# Fitting a minibinder to an enterococcal YxeA family protein

How does a small helical protein grip a surface that mixes oily side chains, bare backbone and charges of both signs? Covering nonpolar groups is favorable, but each buried polar group needs a partner to replace the water it loses. A YxeA family protein from Enterococcus poses this problem to an 88-residue minibinder.

Target sequence: MKKIIFTALPFLLASGGIFYWYHDNYGTNDYYTKINQAGTRTYIGEGAGHKVYKYRYKLASFNACGEELDIDFNSRKDHPMKKDAYLIVHVNHKKGVMGWEEIAKSQLPKKAENHLN

Starting binder: DKTLKEIKRNLEEIKFIIKFSGRTYGQQEALDIIEKIIKIIDKSGDKEYKKIFDLLDEIYDLFDDEEGYEEAEELILEAIKEARRLLQ

The two are predicted to dock like this:
Amino acid sequence: MKKIIFTALPFLLASGGIFYWYHDNYGTNDYYTKINQAGTRTYIGEGAGHKVYKYRYKLASFNACGEELDIDFNSRKDHPMKKDAYLIVHVNHKKGVMGWEEIAKSQLPKKAENHLN
Amino acid sequence: DKTLKEIKRNLEEIKFIIKFSGRTYGQQEALDIIEKIIKIIDKSGDKEYKKIFDLLDEIYDLFDDEEGYEEAEELILEAIKEARRLLQ
């Protein structure tokens, strides 16, 4: 019993370190936001006489615990995103926003909804 | 030639991201690479890239939902095919 615990502890610590490193570099945490501002329309370039634009959003977001994070992401549409749309945003703390999806208001965690109302 | 090879390399990278990272983890990176290619085409001024440009413009618009993201995989393959044709 004691020998098993003694030999297992170094592996648990190493596994914890590997898990932390993996999560820190590749994992995301979910944040929630509301499109409550017009995006910034930014010119990208032109080809064959056709101009291309994107919309950039800098918004406050909140996780399921109500903790705030400022986010910065792009959407490419022929128009800005719909005002008052709600998003889930997948954030890596080193890489920033990796992706986002539109969600219904009913899908918001209560603590995030309280901040976004 | 050199410009076209760079365009093709970036198209292959977009394909990899779409296929292996999915929309959740690859959306913003794929958009950034598409923007890079659009800027390369714009700087070149060459009309021979028109089809690649038009396909990228369509792909760019598709990334805002899951159905569009899946459709983009087919279009990126078409863009790569065009790049190969121009390299011949």
């Amino acid at each position: 019993m004691k020998k098993i615990i003694f030999t297992a502890l170094p592996f648990l610590l190493a596994s914890g370190g590997i898990f932390y490193w993996y999560h820190d570099n590749y994992g995301t945490n979910d944040y929630y936001t509301k499109i409550n501002q017009a995006g910034t329309r930014t010119y990208i370039g032109e080809g064959a006489g056709h101009k291309v634009y994107k919309y950039r959003y800098k918004l406050a977001s909140f996780n399921a615990c109500g903790e705030e994070l400022d986010i910065d992401f792009n959407s490419r549409k022929d128009h800005p995103m719909k005002k008052d749309a709600y998003l889930i945003v997948h954030v890596n703390h080193k890489k920033g926003v990796m992706g986002w999806e539109e969600i219904a208001k009913s899908q918001l965690p209560k603590k995030a909804e309280n901040h976004l109302n | 030639d050199k410009t076209l090879k760079e365009i093709k390399r970036n198209l292959e990278e977009i394909k990899f991201i779409i296929k292996f990272s999915g929309r959740t983890y690859g959306q913003q990176e794929a958009l950034d690479i598409i923007e890079k290619i659009i800027k390369i085409i714009d700087k070149s001024g060459d009309k021979e890239y028109k089809k690649i440009f038009d396909l990228l413009d369509e792909i760019y618009d598709l990334f805002d939902d899951e159905e569009g993201y899946e459709e983009a995989e087919e279009l990126i393959l078409e863009a790569i095919k065009e790049a190969r044709r121009l390299l011949q």

All structures and binding effects here are computed from models, and none is measured. Each trial mutates the binder and is compared with the working design, the best so far.

## 1. Binder positions 60 and 61

Tyr60, in the third helix, rests against target Ile44 and Arg76, while Asp61 grazes target Arg76 and Lys77. What do Tyr60 to Lys and Asp61 to Trp mean for binding?

Predicted binding is greatly reduced, with no reliable placement of the binder. Trading a ring for a positive charge near target Arg76 may be costly, though the tryptophan could also be responsible.

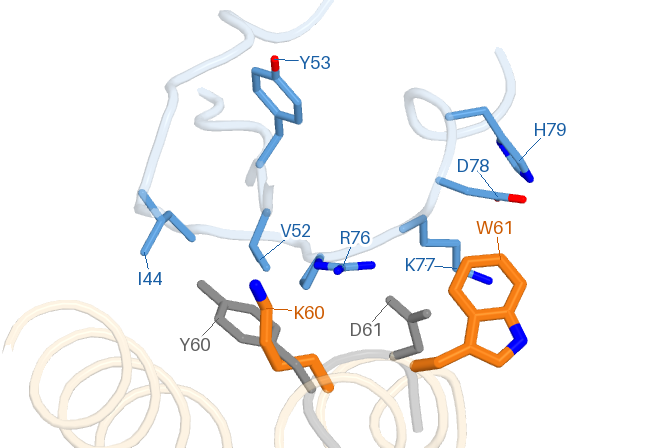
Tyr60 to Lys and Asp61 to Trp overlaid on the earlier pose near target Ile44, Arg76 and Lys77, with old side chains gray, new ones orange and target residues blue. Here and below, any dashes link polar atoms that lie close in one sampled model; some don't hold up in repeat predictions, and the text doesn't count them.

## 2. Binder positions 39 and 61

Lys39, in the second helix, touches target Ile44, and Asp61 skims target Arg76 and Lys77. With Lys39 to Arg and Asp61 to Glu, is binding tighter, looser or the same?

About the same, by prediction, so the working design stands. Arg39 keeps the contact, and Glu61 reaches target Lys77 but approaches the like-charged Asp78, perhaps cancelling any gain.

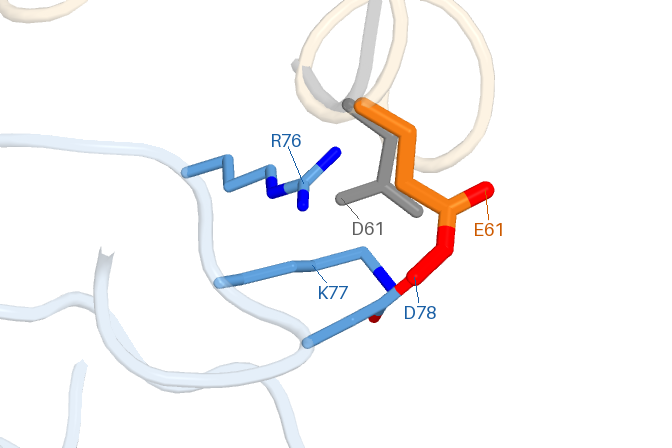
Asp61 to Glu beside target Arg76, Lys77 and Asp78.

## 3. Binder positions 23 and 53

Loop residue Arg23 hydrogen-bonds to the backbone of target Trp100. Phe53, in the third helix, covers target Glu46, Gly47, His50 and Val52. Do Arg23 to Tyr and Phe53 to Trp impair binding?

Yes, severely in the model, which finds no dependable pose. Tryptophan may be too bulky here, but the loss of Arg23 could matter too.

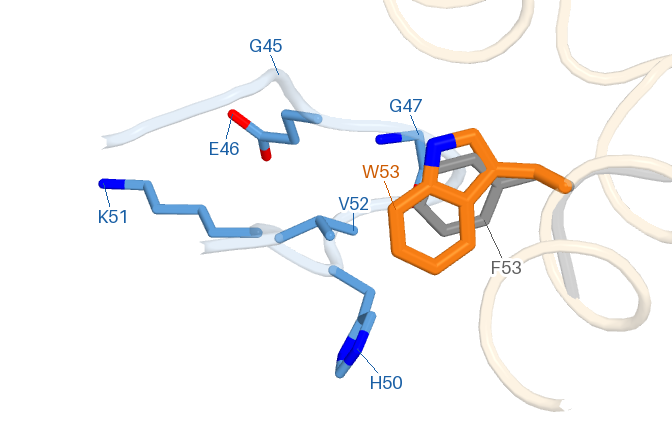
Phe53 to Trp overlaid on the earlier pose near target Gly47, His50 and Val52.

## 4. Binder positions 35 and 60

Glu35, in the second helix, touches target Ile44 and forms a salt bridge with target Lys54. Tyr60 lies against target Ile44 and Arg76. How does affinity respond to Glu35 to Lys and Tyr60 to Glu?

Predicted affinity falls steeply, and the pose becomes uncertain. Lys35 would face another positive charge, while Glu60 would offer the target's isoleucine little nonpolar cover.

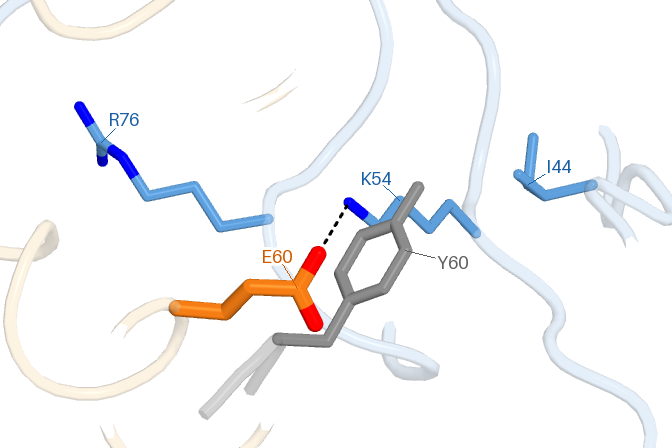
Tyr60 to Glu beside target Ile44, Lys54 and Arg76.

## 5. Binder positions 21 and 60

Ser21, in the first helix, has no lasting contact, and Tyr60 meets target Ile44 and Arg76. How do Ser21 to Ile and Tyr60 to Phe affect the bound state?

The modelled complex is stabilised, and both mutations enter the working design. Ile21 reaches target Tyr26, Phe60 nestles among target Ile44, Val52, Lys54 and Lys77, and binder Glu29 pairs with target Lys95. Extra nonpolar contact at either position could explain the gain.

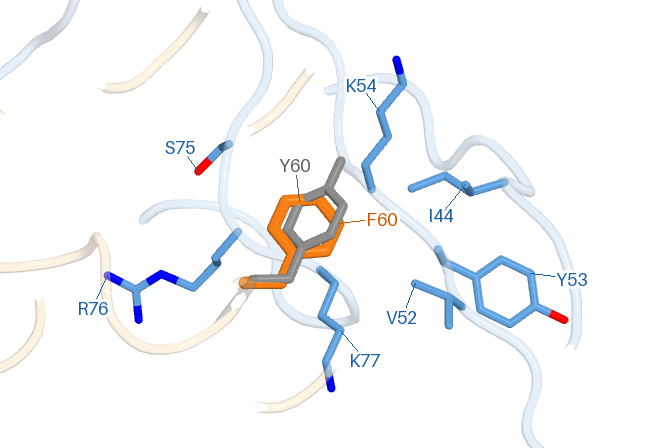
Tyr60 to Phe among target Ile44, Val52, Lys54 and Lys77.

## 6. Binder positions 35 and 61

Glu35 and Asp61 now form salt bridges with target Lys54 and Lys77, respectively. What follows from Glu35 to Asp and Asp61 to Tyr?

Predicted binding is reduced. Asp35 keeps its bridge, whereas Tyr61 only leans on target Lys77 and Asp78. That lost charge pair may contribute, as may binder Asp42's lost hydrogen bond to the target backbone.

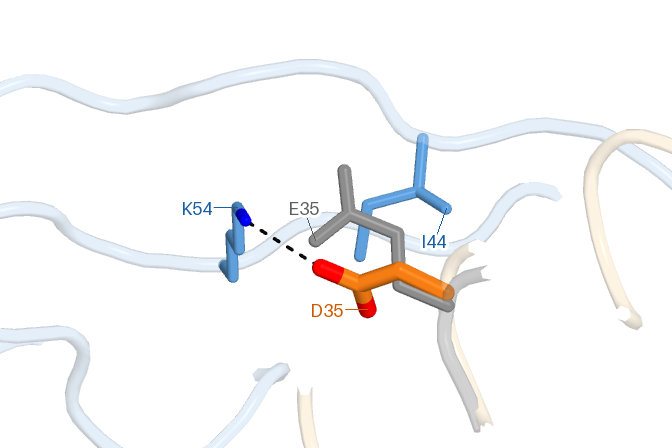
Glu35 to Asp beside target Ile44 and Lys54.

## 7. Binder position 24

Loop residue Thr24 touches target His90 and hydrogen-bonds to target Glu101. What is the verdict on Thr24 to Val?

Predicted binding is about the same, and threonine stays. The similarly shaped valine keeps the histidine contact, and a backbone hydrogen bond with target Gly99 may compensate for the missing hydroxyl.

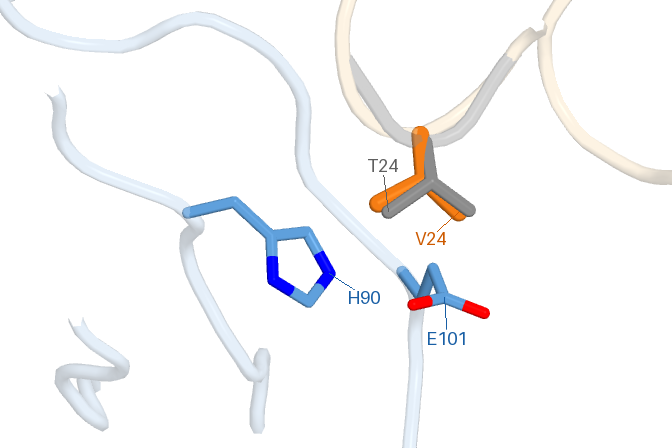
Thr24 to Val beside target His90 and Glu101.

## 8. Binder positions 21 and 35

Ile21 sits against target Tyr26, and Glu35 pairs with target Lys54. Is binding impaired by Ile21 to Gln and Glu35 to Arg?

Yes, the prediction is much poorer and yields no trustworthy pose. Like lysine earlier, arginine at 35 probably repels target Lys54, although the polar Gln21 may also hurt.

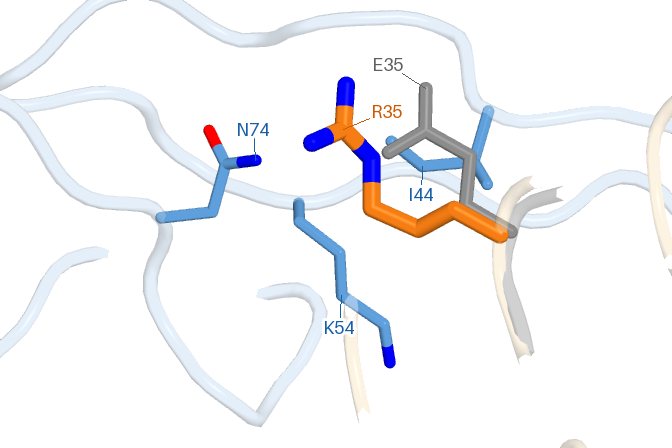
Glu35 to Arg near target Ile44, Lys54 and Asn74.

## 9. Binder position 27

Gln27, in the second helix, lies against target Gly99 and Trp100 and hydrogen-bonds with Trp100 and the Met98 backbone. What does Gln27 to Ile do to affinity?

Predicted affinity rises, and Ile27 joins the working design. It rests on target Arg76 instead. Several hydrogen bonds disappear, but binder Ile21 gains target Tyr22 and binder Glu29 gains target Tyr26. The binder seems to settle into a position where added packing outweighs those bonds.

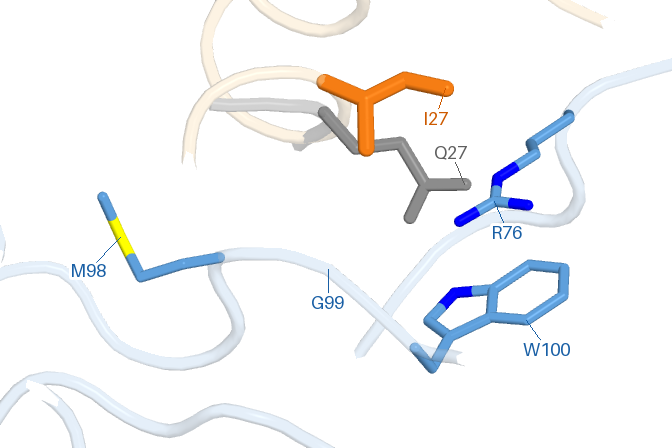
Gln27 to Ile near target Arg76, Met98 and Trp100.

## 10. Binder positions 24 and 65

Thr24 now touches only target His90, and loop residue Asp65 has no regular partner. How does the complex fare with Thr24 to Val and Asp65 to Glu?

It is predicted to be destabilised. Val24 keeps the histidine contact and Glu65 finds no partner, so neither offers a clear explanation. Elsewhere, binder Asp42 loses its hydrogen bond to the backbone of target Glu46.

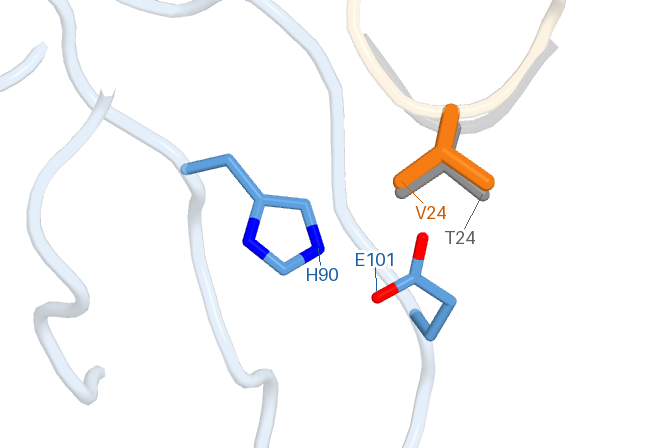
Thr24 to Val near target His90 and Glu101.

## 11. Binder positions 17 and 53

Ile17, in the first helix, brushes target Tyr26, while Phe53 covers target Gly47, Ala48, His50 and Val52. What is the consequence of Ile17 to Thr and Phe53 to Tyr?

Predicted binding is sharply reduced, without a credible pose. Both replacements tried for Phe53 are larger and more polar, suggesting a snug site, but neither is tested alone.

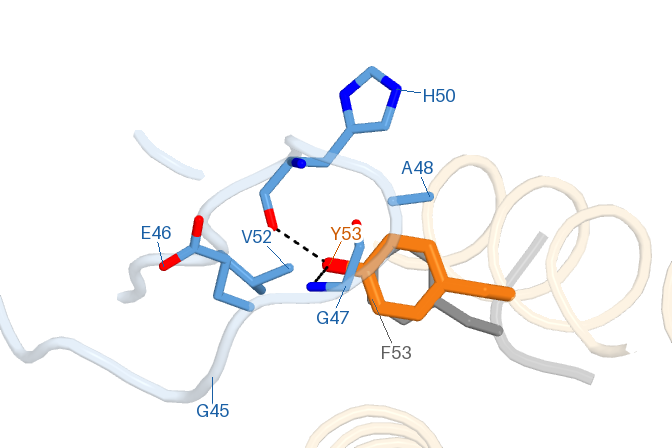
Phe53 to Tyr beside target Gly47, Ala48, His50 and Val52.

## 12. Binder positions 16 and 24

Phe16, in the first helix, contacts target Trp21, and Thr24 contacts target His90. Do Phe16 to Leu and Thr24 to His tighten binding, loosen it or leave it alone?

Modelled binding is far looser. Leu16 loses the tryptophan, and His24 leaves target His90 to hydrogen-bond with Glu101. The new bond apparently cannot replace the lost packing.

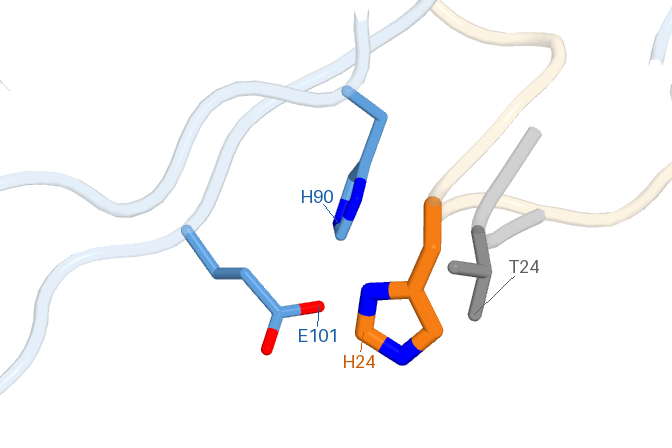
Thr24 to His beside target His90 and Glu101.

## 13. Binder positions 35 and 60

Glu35 engages target Ile44, Lys54 and Asn74, while Phe60 lies on target Val52 and Lys54. Does binding suffer with Glu35 to Ser and Phe60 to Ala?

Yes, heavily, according to the model. Ser35 hardly reaches the target and Ala60 has no stable contact. Both are probably too short, and the salt bridge is gone.

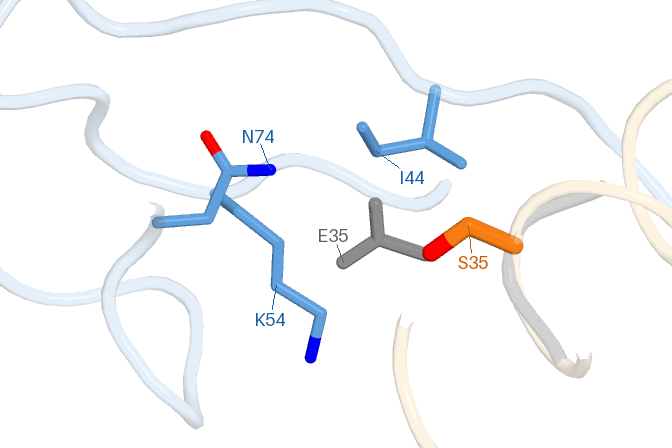
Glu35 to Ser near target Ile44, Lys54 and Asn74.

## 14. Binder position 24

Thr24 rests on target His90. How does affinity respond to Thr24 to Val alone, now that Ile27 is present?

Predicted affinity falls a long way. Val24 touches target His90 and Glu101, without the Gly99 bond seen in trial 7. A methyl beside a carboxylate may be unfavorable, but the contacts hardly explain so large a drop. A mutation tolerated with Gln27 thus appears costly with Ile27.

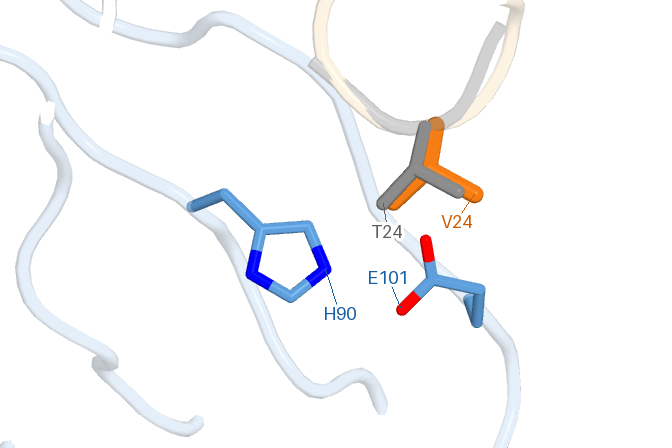
Thr24 to Val next to target His90 and Glu101.

## 15. Binder positions 25 and 46

In the binder's loops, Tyr25 lies against target Thr28 and His90, and Asp46 has no consistent contact. What do Tyr25 to Gly and Asp46 to Ser do to the bound state?

It is strongly destabilised in the model. Gly25 merely skims target Met98, Ser46 remains unengaged, and the first helix loses target Trp21 and Tyr22. The tyrosine ring may help hold this region in place.

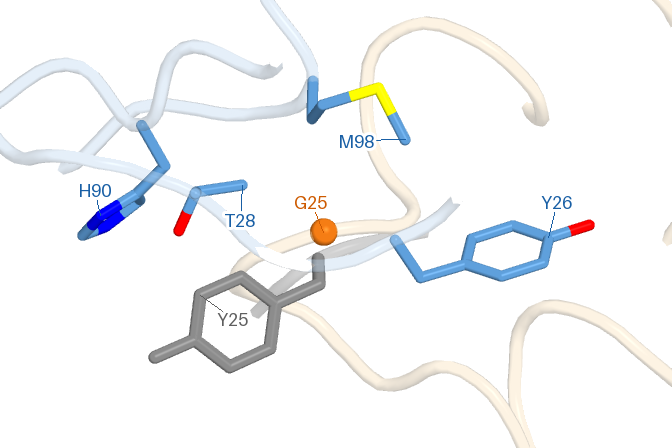
Tyr25 to Gly near target Thr28, His90 and Met98.

## 16. Binder positions 24 and 61

Thr24 touches target His90, and Asp61 pairs with target Lys77. What happens to binding with Thr24 to Ile and Asp61 to Lys?

Predicted binding is reduced. Ile24 contacts target His90 and Glu101, while Lys61 only grazes target Asp78. The broken salt bridge and the nonpolar group beside a glutamate are both plausible costs.

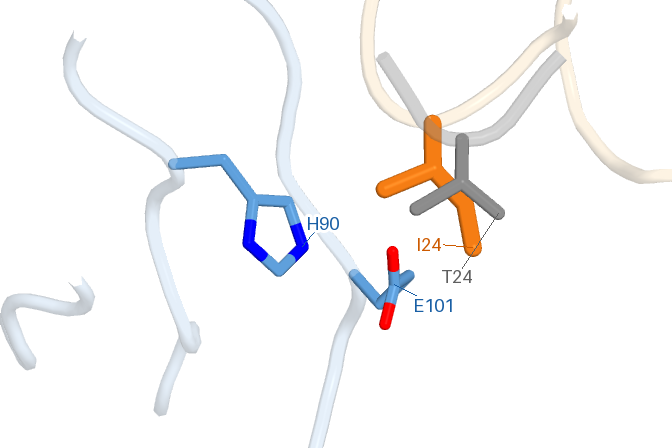
Thr24 to Ile beside target His90 and Glu101.

## 17. Binder position 42

Asp42, in the second helix, touches target Gly45 and hydrogen-bonds to target Tyr43 and the Glu46 backbone, close to Glu46's negative charge. Is Asp42 to Glu tighter, looser or the same?

Looser, the model predicts. Glu42 keeps the tyrosine bond and the repulsion but loses the backbone bond, probably because of its extra length. Binder Asp61 also loses its salt bridge.

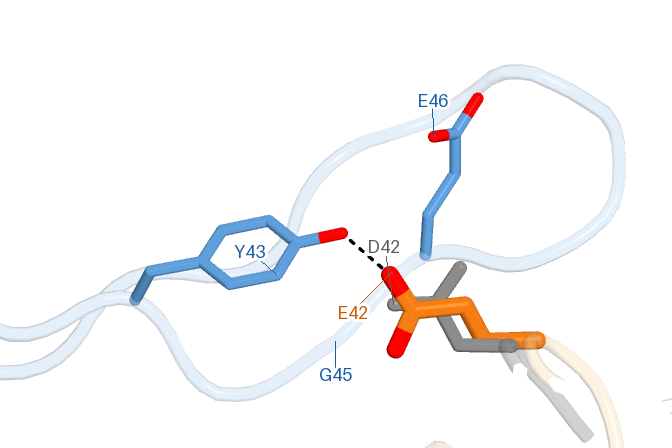
Asp42 to Glu beside target Tyr43, Gly45 and Glu46.

## 18. Binder positions 27 and 62

Ile27 leans on target Arg76, while Leu62, in the third helix, has no persistent target contact. Do Ile27 to Met and Leu62 to Ile impair binding?

Yes, predicted binding is much weaker. Met27 lies along target Met98, Gly99 and Trp100, much as glutamine did, and the first helix loses target Trp21 and Tyr22. Unbranched side chains may seat the binder less well, though Ile62, still away from the target, could disturb its helix.

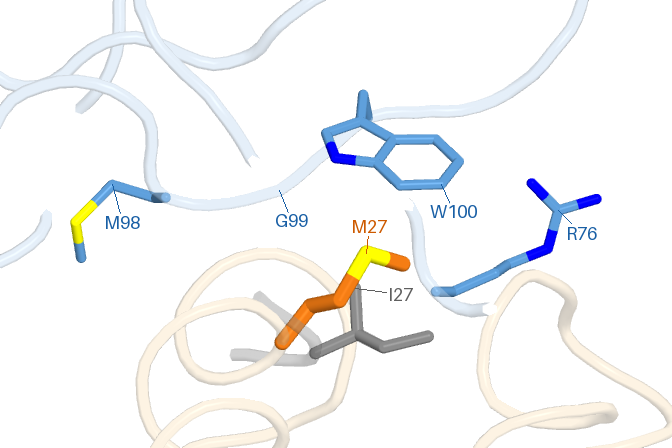
Ile27 to Met near target Arg76, Met98, Gly99 and Trp100.

## 19. Binder positions 35 and 42

Glu35 engages target Ile44, Lys54 and Asn74, and Asp42 meets target Tyr43, Gly45 and Glu46. How does affinity change with Glu35 to Asp and Asp42 to Thr?

Predicted affinity rises, and both mutations are kept. Asp35 preserves the salt bridge. Thr42 retains the hydrogen bond to the Glu46 backbone without the charge repulsion, and binder Gln28 gains a bond to target Arg76. Relieved repulsion is a likely contributor, but neither mutation is isolated.

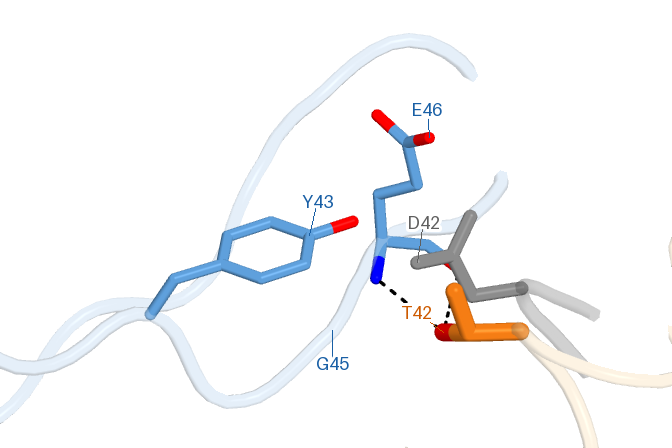
Asp42 to Thr beside target Tyr43, Gly45 and Glu46.

## What does this target want from a binder?

The best design carries Ser21 to Ile, Gln27 to Ile, Glu35 to Asp, Asp42 to Thr and Tyr60 to Phe. It is predicted to bind far better than the start, with a confidently modelled interface.

Final binder: DKTLKEIKRNLEEIKFIIKFIGRTYGIQEALDIIDKIIKIITKSGDKEYKKIFDLLDEIFDLFDDEEGYEEAEELILEAIKEARRLLQ

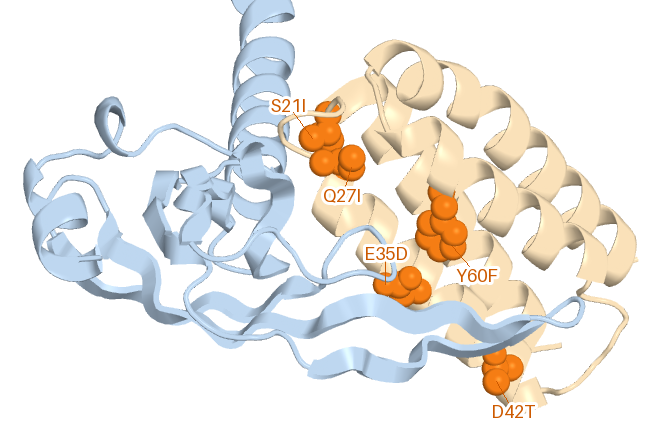
The final complex, with the target pale blue, the binder pale orange and side chains that differ from the start as orange spheres.

The predictions favor nonpolar cover from binder Phe16 and Ile21 on the target's Trp21, Tyr22 and Tyr26, Tyr25 on its His90, a branched Ile27 on its Arg76, and Phe53 over its Gly47, His50 and Val52. Thr24 and Phe60 also look worth keeping, although neither shows a steady contact in the final model.

Among polar contacts, they favor an acid at binder position 35 for target Lys54 and a short, neutral hydrogen-bond donor at 42 for the target's Glu46 backbone. Binder Gln28 bonds to target Asn74, Arg76, Met98 and Trp100, Asp57 to target His50, and Asp64 to target Lys77, though these three are never varied.

The predictions discourage positive charge at binder positions 35, 60 and 61, larger rings at 53, and trimming the aromatics at 16, 25 or 60, all lessons drawn from paired mutations. Single mutations argue against glutamate at 42 and, once Ile27 is present, valine at 24.